Student: The target is a non-heme iron oxygenase ferredoxin subunit from Pseudomonadota: MSTLVRIEKKSLDPDGPSLFEHGQERIAIYELRGVYYATQDGCTHAKASLSEGEILEGDLIECPVHGGTFHIPTGRAVDFPCERPIRTYRVADDGEFLVVDLAQEAACGAGLVERNV

The starting antibody Fv is: VH: EVQLQESGPSLVKPSQTLSLTCSVTGDSIEDGFWSWIRKFPGNKLEYMGYILEETETDYHPSLKSRISITRDTSKNQYYLQLNSVTTEDTATYYCARFNLRYWGQGTSVTVSS VL: DIVLTQSPATLSVTPGDSVSLSCRASQSIEVSLHWYQQKSHESPRLLIKYAKSRLSGIPSRFSGSGSGTDFTLSINSVETEDFGMYFCQQKKYQSLTFGGGTKLEIK

Backbone model:
């Protein structure tokens, strides 16, 4: 099974996270100041969809069920009741598409975006 | 729109159990965390605890020995029980959704002999 | 327990004045600091979450700043409907706590 997911940038929600499904994997996609990030869609604390949550200042995603937050670029659980981090995925930006690698975790502390020229 | 309404006695004697009900409309209590907060005379707020699902609760450490928060999903209600009350438990009691965005109107409870 | 210390306890101002309300945490809570307004005989109303994020429907004259241990709620050009109590609240750690409040009153 391919671990690479190609996503058209035109399909993304300009005002919030976007949900994409690949097989049984659910992925949330975020755009922060022109840089793209991907995480698991599931909150680690409760059955909740992070793509339905609110992006807050400081690059945070708020879980719509329990109101705790995660740092989008690193997946770190920021505050109570969140304790376990969320999985992040490496995202490459090739202009019209994003390529998300479900087998490769993003670099810690940085949501690196590779451009293919 | 989510709405919350507290109900219960306005007067309770010392050493008795305070029991309050929160009735919720506009959302199912099966979704999210549901909380109790109280405001003492003098405007001090205290977060008492929350319930998630049937058995996941979390209580303020100072109240753990005498507080219980439970729910009944068929009535879309959740409850506060506070045992062995004293006059120091005199307060306005609020129910609220966990992230404290939606609050009930509050119910005033006096503990007095 | 995280202690939140609000100052001043009371601010007496004339409508049109700009004010700042302080909240200091006993240890770092990063950005997990929230601001509430409570008017007489009303329930608390969430104004700002995560130090800086103003809720929809809250007037733009309200703003929040700070991180770590020192936080400020600013009200630019106070209006008559703004008088009341203001509380800060932390959600960084279990045992959520509130500050003691600042009363904003007409001079």
């Amino acid at each position: 099974m391919s671990t690479l997911v190609r996503i058209e940038k035109k399909s993304l929600d300009p005002d919030g996270p976007s949900l994409f499904e690949h097989g049984q994997e659910r992925i949330a996609i975020y755009e922060l100041r022109g840089v793209y990030y991907a995480t698991q869609d599931g909150c680690t604390h409760a059955k909740a969809s992070l793509s339905e949550g609110e992006i807050l200042e400081g690059d945070l995603i708020e879980c719509p069920v329990h109101g705790g937050t995660f740092h989008i670029p690193t997946g770190r659980a920021v505050d109570f009741p969140c304790e376990r981090p969320i999985r992040t995925y490496r995202v490459a930006d090739d202009g019209e598409f994003l390529v998300v690698d479900l087998a490769q975790e993003a670099a810690c502390g940085a949501g690196l975006v590779e451009r293919n020229v | 729109e989510v709405q919350l309404q507290e109900s219960g006695p306005s007067l309770v004697k010392p050493s008795q159990t305070l029991s309050l009900t929160c009735s919720v409309t506009g959302d199912s209590i099966e979704d999210g965390f549901w909380s109790w907060i109280r405001k003492f005379p003098g405007n001090k707020l205290e977060y008492m605890g929350y319930i998630l699902e049937e058995t996941e609760t979390d209580y303020h450490p100072s109240l753990k020995s005498r507080i219980s928060i439970t729910r009944d999903t068929s009535k879309n209600q959740y409850y506060l029980q506070l045992n062995s009350v004293t006059t120091e438990d005199t307060a306005t009691y609020y129910c609220a959704r966990f992230n404290l965005r939606y609050w009930g109107q509050g119910t005033s409870v006096t503990v007095s002999s | 327990d995280i202690v939140l210390t609000q100052s001043p306890a009371t601010l007496s101002v004339t409508p049109g004045d700009s004010v700042s309300l302080s909240c200091r945490a006993s240890q770092s809570i990063e950005v997990s600091l929230h601001w509430y307004q409570q008017k007489s005989h009303e329930s608390p109303r969430l104004l700002i979450k995560y130090a800086k994020s103003r809720l929809s429907g809250i007037p733009s004259r309200f703003s929040g700043s700070g991180s770590g241990t020192d936080f400020t709620l600013s009200i630019n050009s106070v209006e008559t409907e703004d008088f009341g109590m203001y509380f800060c609240q932390q959600k960084k750690y279990q045992s959520l706590t509130f500050g003691g409040g600042t009363k904003l009153e007409i001079k």

Where do they meet?

Tutor: At a patch of target strands and loops, where His66, Phe80 and Pro81 offer packing surfaces, Glu54, Glu62 and Asp79 negative charges, and Arg76 a positive one. Numbering is sequential along each chain; binder residues carry VH or VL, and the rest are the target's. All structures and outcomes here are predictions, with no affinity measurements behind them.

Student: VL Ser32, in CDR-L1, packs against Asp79 and hydrogen-bonds to it. Does binding survive valine in its place?

Tutor: No, predicted binding weakens sharply, and no reliable pose emerges. Valine cannot make that hydrogen bond, but that need not be the cause.

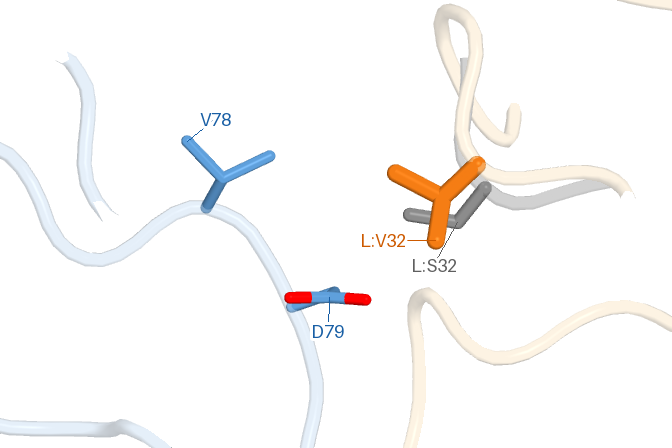
Valine (orange) in place of VL Ser32 (gray), overlaid on the earlier pose, with target Val78 and Asp79 (blue). Only one of the repeated predictions is pictured each time, with dashes for its possible hydrogen bonds; the description keeps to bonds found in a majority of the models.

Student: VH Phe98 packs against His66, Phe80 and Pro81. VL Tyr50 contacts Leu56 and Thr69 and hydrogen-bonds to Asp79 and the Gly67 backbone. Do leucine and phenylalanine in their respective places, plus glutamine in place of VL Ser32, improve recognition?

Tutor: No, modelled recognition is far worse, with no settled pose. Losing the tyrosine hydroxyl may matter, but the three swaps cannot be separated.

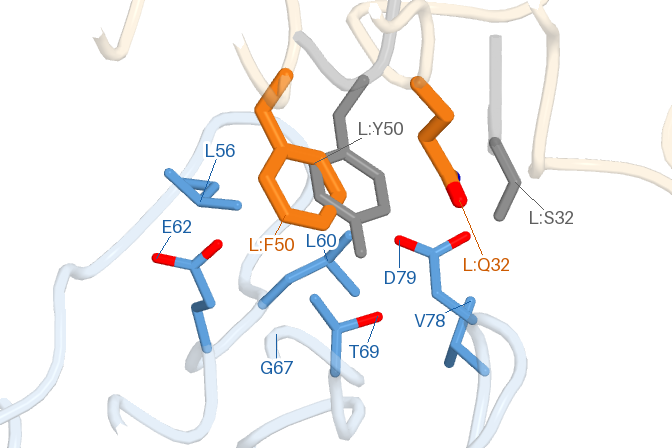
Phenylalanine in place of VL Tyr50 and glutamine in place of VL Ser32, with target Leu56, Gly67 and Asp79.

Student: VL Tyr93, in CDR-L3, only grazes Phe80. Does a mutant with tryptophan there outperform the start?

Tutor: No, it is predicted to underperform, and its placement is uncertain. Perhaps the larger ring fits this loop poorly.

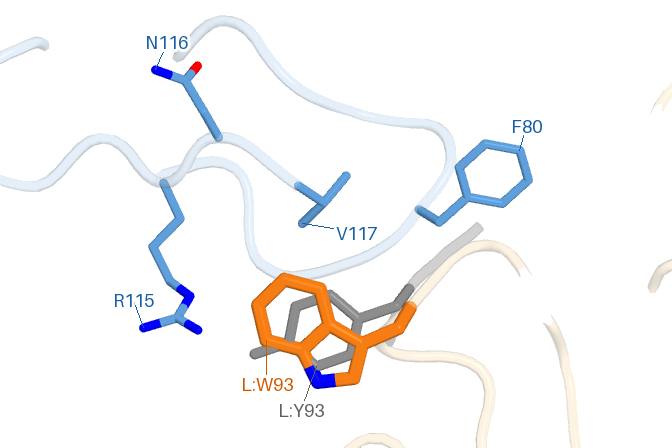
Tryptophan in place of VL Tyr93, with target Phe80, Arg115, Asn116 and Val117.

Student: How would binding shift with threonine in place of VL Tyr93?

Tutor: It is expected to stay about level. Threonine also grazes Phe80, so the ring seems dispensable. VL Lys91 gains a hydrogen bond to the Phe80 backbone, while VL Lys92 stops packing against Asp79. The swap is not kept.

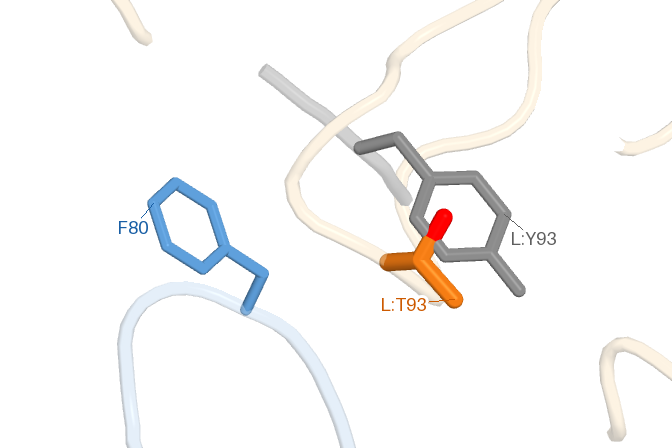
Threonine in place of VL Tyr93, with target Phe80.

Student: Rate tyrosine in place of VL Leu96, which rests against Phe80.

Tutor: Most likely very harmful: the prediction yields no dependable pose. Tyrosine may be too large or polar for that spot.

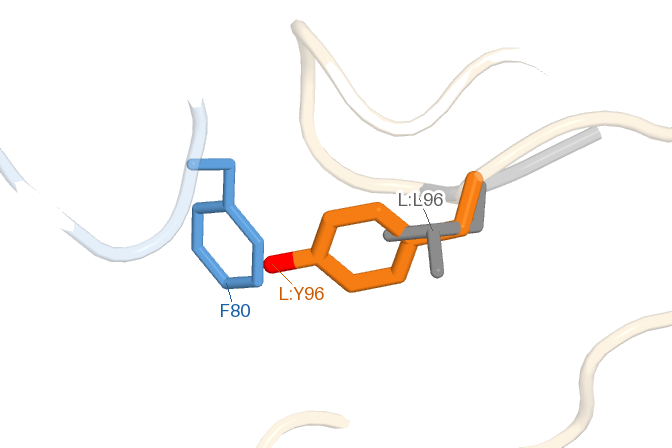
Tyrosine in place of VL Leu96, overlaid on the earlier pose, with target Phe80.

Student: VH Tyr50 packs against Phe80, and the framework's VL Lys49 forms salt bridges with Glu54 and Glu62. Would lysine and valine in their respective places, plus isoleucine in place of VL Tyr93, strengthen the grip?

Tutor: No, the computed grip weakens, and the pose is unresolved. Losing ring packing or salt bridges could contribute, though no swap is isolated.

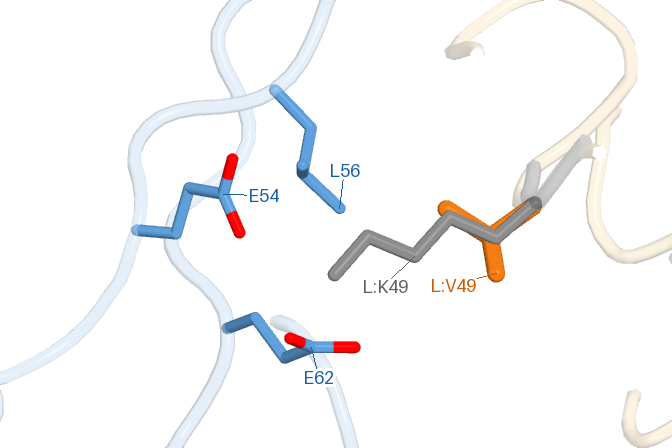
Valine in place of VL Lys49, with target Glu54, Leu56 and Glu62.

Student: VH Gly32, in CDR-H1, brushes Val65. Does binding survive proline there, with valine in place of VL Ser32 and threonine in place of VL Tyr93?

Tutor: Yes, and predicted binding improves, making this the best design so far. Proline brushes Val65 and His66, valine packs against Asp79, and threonine grazes Phe80, with the same lysine contact changes as before. Valine alone is very harmful and threonine alone neutral, so context matters. Proline may stiffen its loop, but the contacts do not explain the gain.

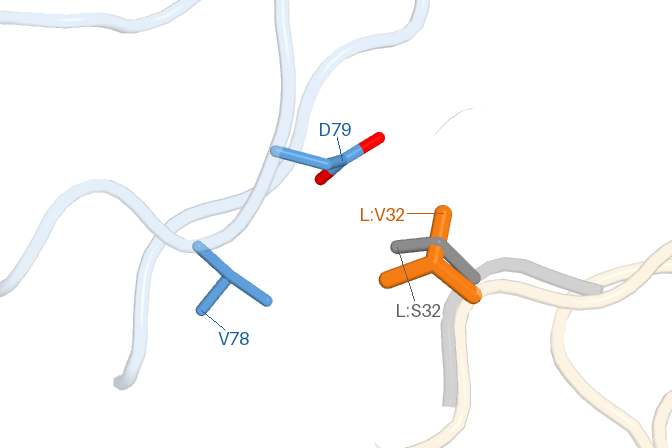
Valine in place of VL Ser32, with target Val78 and Asp79.

Student: In that design, VH Phe33 contacts His66 and Pro81, VH Phe98 contacts Phe80 and Pro81, and VL Val31 skims Leu60. Does a mutant with lysine, methionine and proline in their respective places outperform it?

Tutor: No, it underperforms badly in the prediction, without a credible pose. Removing both rings may undermine packing around Pro81, though the new proline could also contribute.

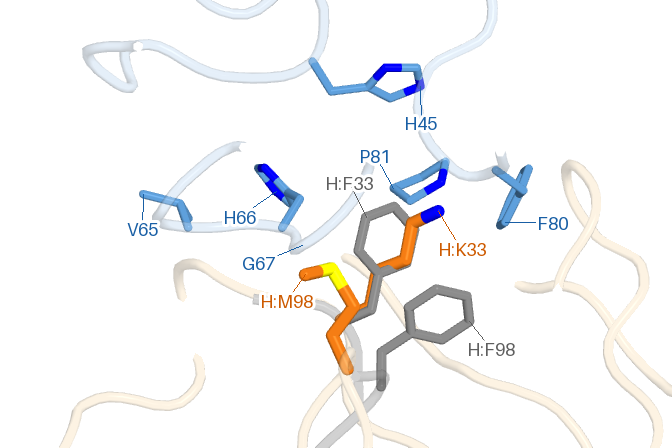
Lysine in place of VH Phe33 and methionine in place of VH Phe98, overlaid on the earlier pose, with target His66, Phe80 and Pro81.

Student: How would binding shift with asparagine in place of VH Tyr50, the CDR-H2 contact with Phe80?

Tutor: It is expected to weaken. Asparagine makes no lasting contact, and VH Phe33 loses Pro81. The short polar side chain probably cannot cover Phe80 as a ring does.

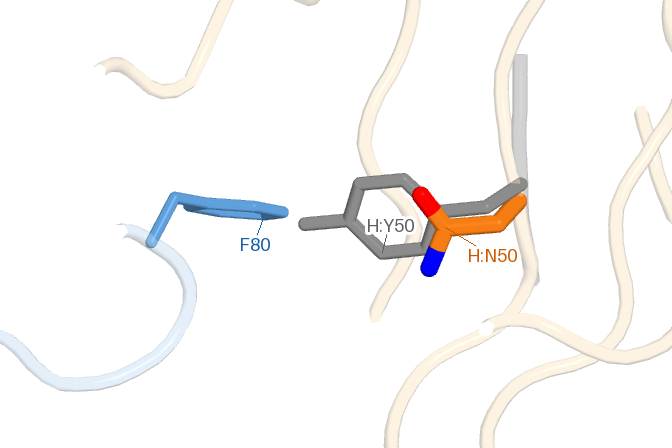
Asparagine in place of VH Tyr50, with target Phe80.

Student: Does tryptophan in place of VL Tyr50, which hydrogen-bonds to Gly67 and Asp79 from CDR-L2, confer better recognition?

Tutor: No, computed recognition worsens greatly, leaving no trustworthy pose. Tryptophan is bulkier and lacks the hydroxyl, so it probably cannot reproduce those bonds.

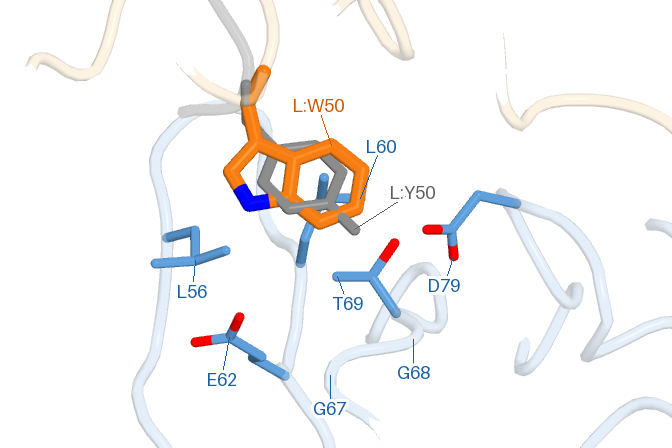
Tryptophan in place of VL Tyr50, with target Leu56, Gly67, Thr69 and Asp79.

Student: Rate leucine in place of VL Ser53, which lightly touches Leu56.

Tutor: Very harmful, by prediction. Yet leucine packs against Leu56, and VL Lys52 gains a salt bridge with Glu57. These added contacts leave the loss unexplained.

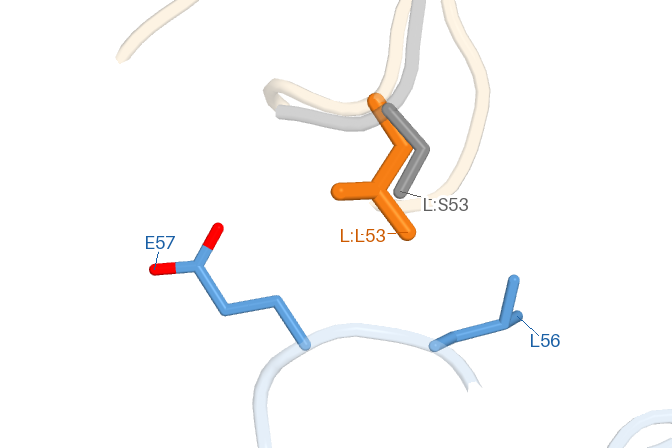
Leucine in place of VL Ser53, with target Leu56 and Glu57.

Student: VH Leu52 grazes His66, VL Glu30 pairs with Arg76, and VL Lys91 pairs with Asp79 while hydrogen-bonding to the Gly67 and Phe80 backbones. Would isoleucine, aspartate and tyrosine in their respective places strengthen the grip?

Tutor: No, the modelled grip is much weaker, with no clear pose. Losing the lysine's polar network is plausible as a cause, but the other swaps may share the blame.

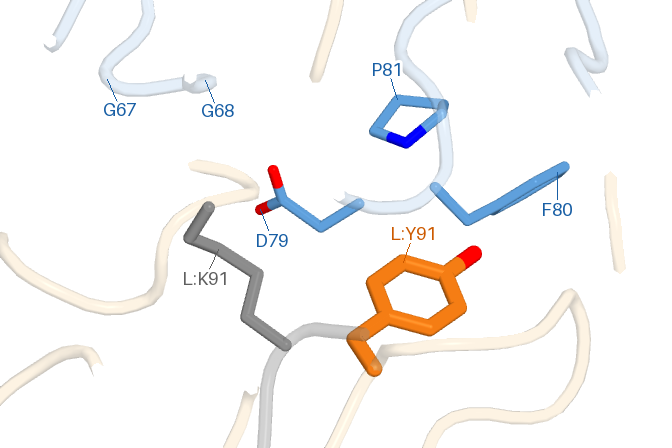
Tyrosine in place of VL Lys91, with target Gly67, Asp79 and Phe80.

Student: VH Asn99, in CDR-H3, has no stable target contact. Does binding survive proline in its place?

Tutor: Yes, and it is predicted to improve, so this becomes the best design so far. Proline packs against Gly67, and VH Phe33 gains Phe80. The rigid ring may hold the loop in a suitable shape.

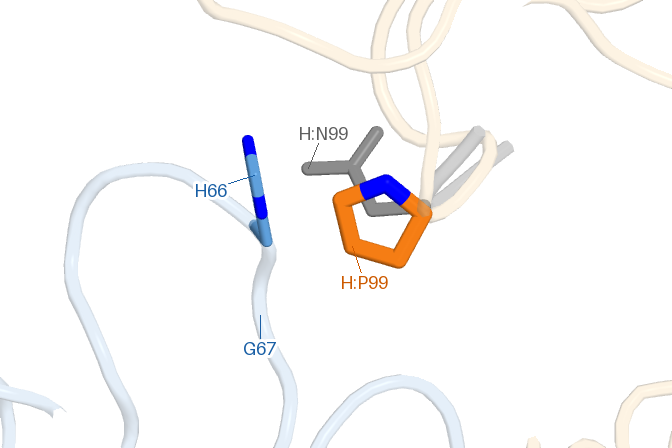
Proline in place of VH Asn99, with target His66 and Gly67.

Student: VH Phe33 now contacts His45, His66, Phe80 and Pro81. VL Lys92 sits near like-charged Arg76 and hydrogen-bonds to the Val78 and Phe80 backbones, while VL Gln94 lies against Phe80. Do leucines in place of the first two and glutamate in place of the third improve recognition?

Tutor: No, predicted recognition is essentially unaffected, and the swaps are dropped. VH Leu33 retains Phe80 and Pro81, VL Leu92 keeps the backbone bond to Phe80, and VL Glu94 keeps its packing. VL Lys91 and VL Leu96 gain Phe80 contacts, perhaps offsetting the losses.

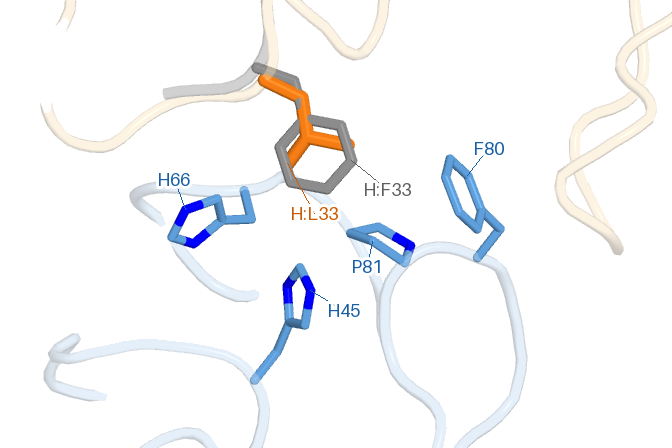
Leucine in place of VH Phe33, with target His45, His66, Phe80 and Pro81.

Student: Does a mutant with only tyrosine in place of VL Lys91, Asp79's partner, outperform the best design so far?

Tutor: No, it is computed to underperform. Tyrosine merely skims Gly68, Asp79 and Phe80, and VH Phe98 loses Pro81. This spot apparently favors lysine's positive, hydrogen-bonding tip.

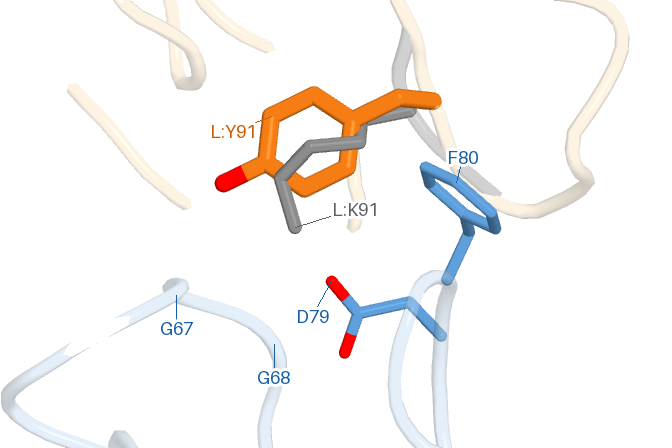
Tyrosine in place of VL Lys91, with target Gly67, Gly68, Asp79 and Phe80.

Student: How would binding shift with just leucine in place of VH Phe33, against those histidines, Phe80 and Pro81?

Tutor: Hardly at all in the prediction, so phenylalanine stays. Leucine contacts His66 and Pro81, while VL Lys91 and VL Leu96 again gain Phe80 contacts. A smaller hydrophobic side chain can apparently suffice.

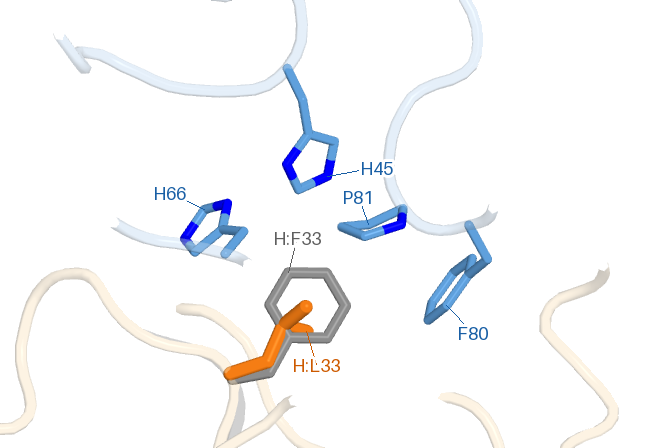
Leucine alone in place of VH Phe33, with target His45, His66, Phe80 and Pro81.

Student: Rate isoleucine in place of that same VH Phe33, with glutamate in place of VH Pro32, which brushes His66, and arginine in place of VH Pro99, which contacts Gly67.

Tutor: Predicted to be very harmful. Arginine forms a salt bridge with Glu62, hydrogen-bonds to the Pro64 backbone and packs against Pro64 and Gly67. But isoleucine retains only His66, and glutamate just grazes Val65. Lost packing and loop rigidity may outweigh the new bonds.

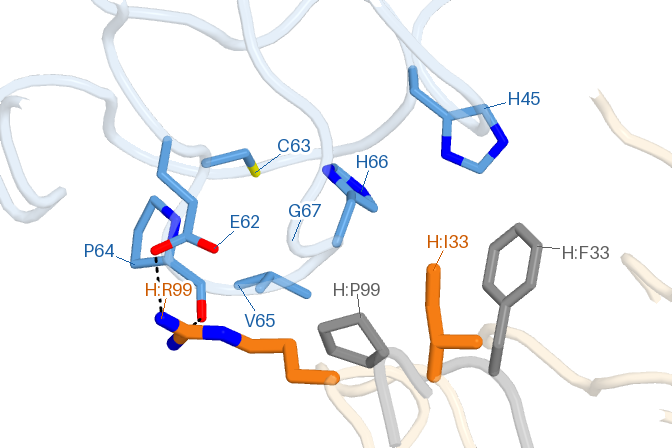
Arginine in place of VH Pro99 and isoleucine in place of VH Phe33, with target Glu62, Pro64, His66 and Gly67.

Student: VL Ala51 has no persistent contact, VL Lys52 lies against Glu57, and VL Gln94 against Phe80. Would valine, serine and glutamate in their respective places strengthen the grip?

Tutor: No, modelled binding stays roughly where it was, and none is kept. Valine makes no steady contact, serine hydrogen-bonds to Glu57, and glutamate retains Phe80. VL Ser53 gains a hydrogen bond to Glu54, without evident net benefit.

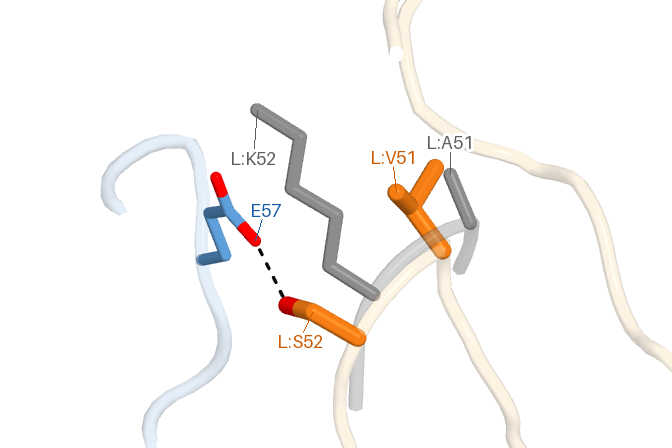
Serine in place of VL Lys52 and valine in place of VL Ala51, with target Glu57.

Student: Which design is best overall?

Tutor: The one with prolines in place of VH Gly32 and VH Asn99, valine in place of VL Ser32 and threonine in place of VL Tyr93. Its predicted binding is far better than the start's, with moderate confidence in the interface: VH: EVQLQESGPSLVKPSQTLSLTCSVTGDSIEDPFWSWIRKFPGNKLEYMGYILEETETDYHPSLKSRISITRDTSKNQYYLQLNSVTTEDTATYYCARFPLRYWGQGTSVTVSS VL: DIVLTQSPATLSVTPGDSVSLSCRASQSIEVVLHWYQQKSHESPRLLIKYAKSRLSGIPSRFSGSGSGTDFTLSINSVETEDFGMYFCQQKKTQSLTFGGGTKLEIK

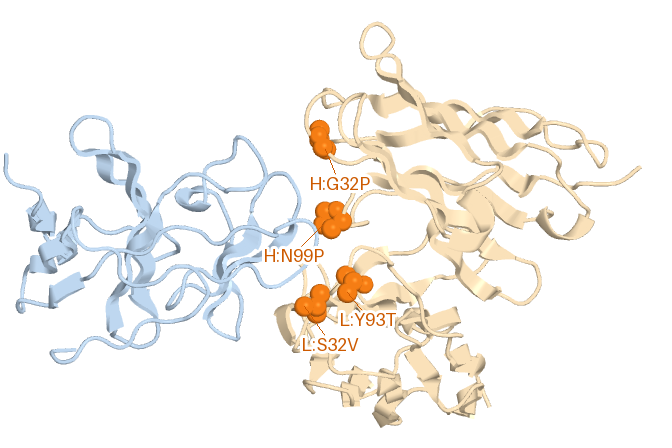
The final complex, with the target pale blue, the binder pale orange and side chains that differ from the start as orange spheres.

Student: What does this target want from a binder?

Tutor: The predictions favor hydrophobic cover over His66, Phe80 and Pro81, from VH Tyr50, VH Phe98 and phenylalanine or leucine at VH position 33. Around Asp79 and the Gly67 backbone, they favor VL Lys91's positive charge and VL Tyr50's hydroxyl-bearing ring. VL Lys49 and VL Glu30 supply complementary charges, although, like VH Phe98, neither is tested alone. Proline is favored at VH position 99, whereas VH Pro32, VL Val32 and VL Thr93 show a benefit only as a set.

The predictions argue against tryptophan at VL positions 50 and 93, tyrosine at VL positions 91 and 96, leucine at VL position 53 and asparagine at VH position 50. They also discourage trading the VH prolines and hydrophobic packing for an extra salt bridge.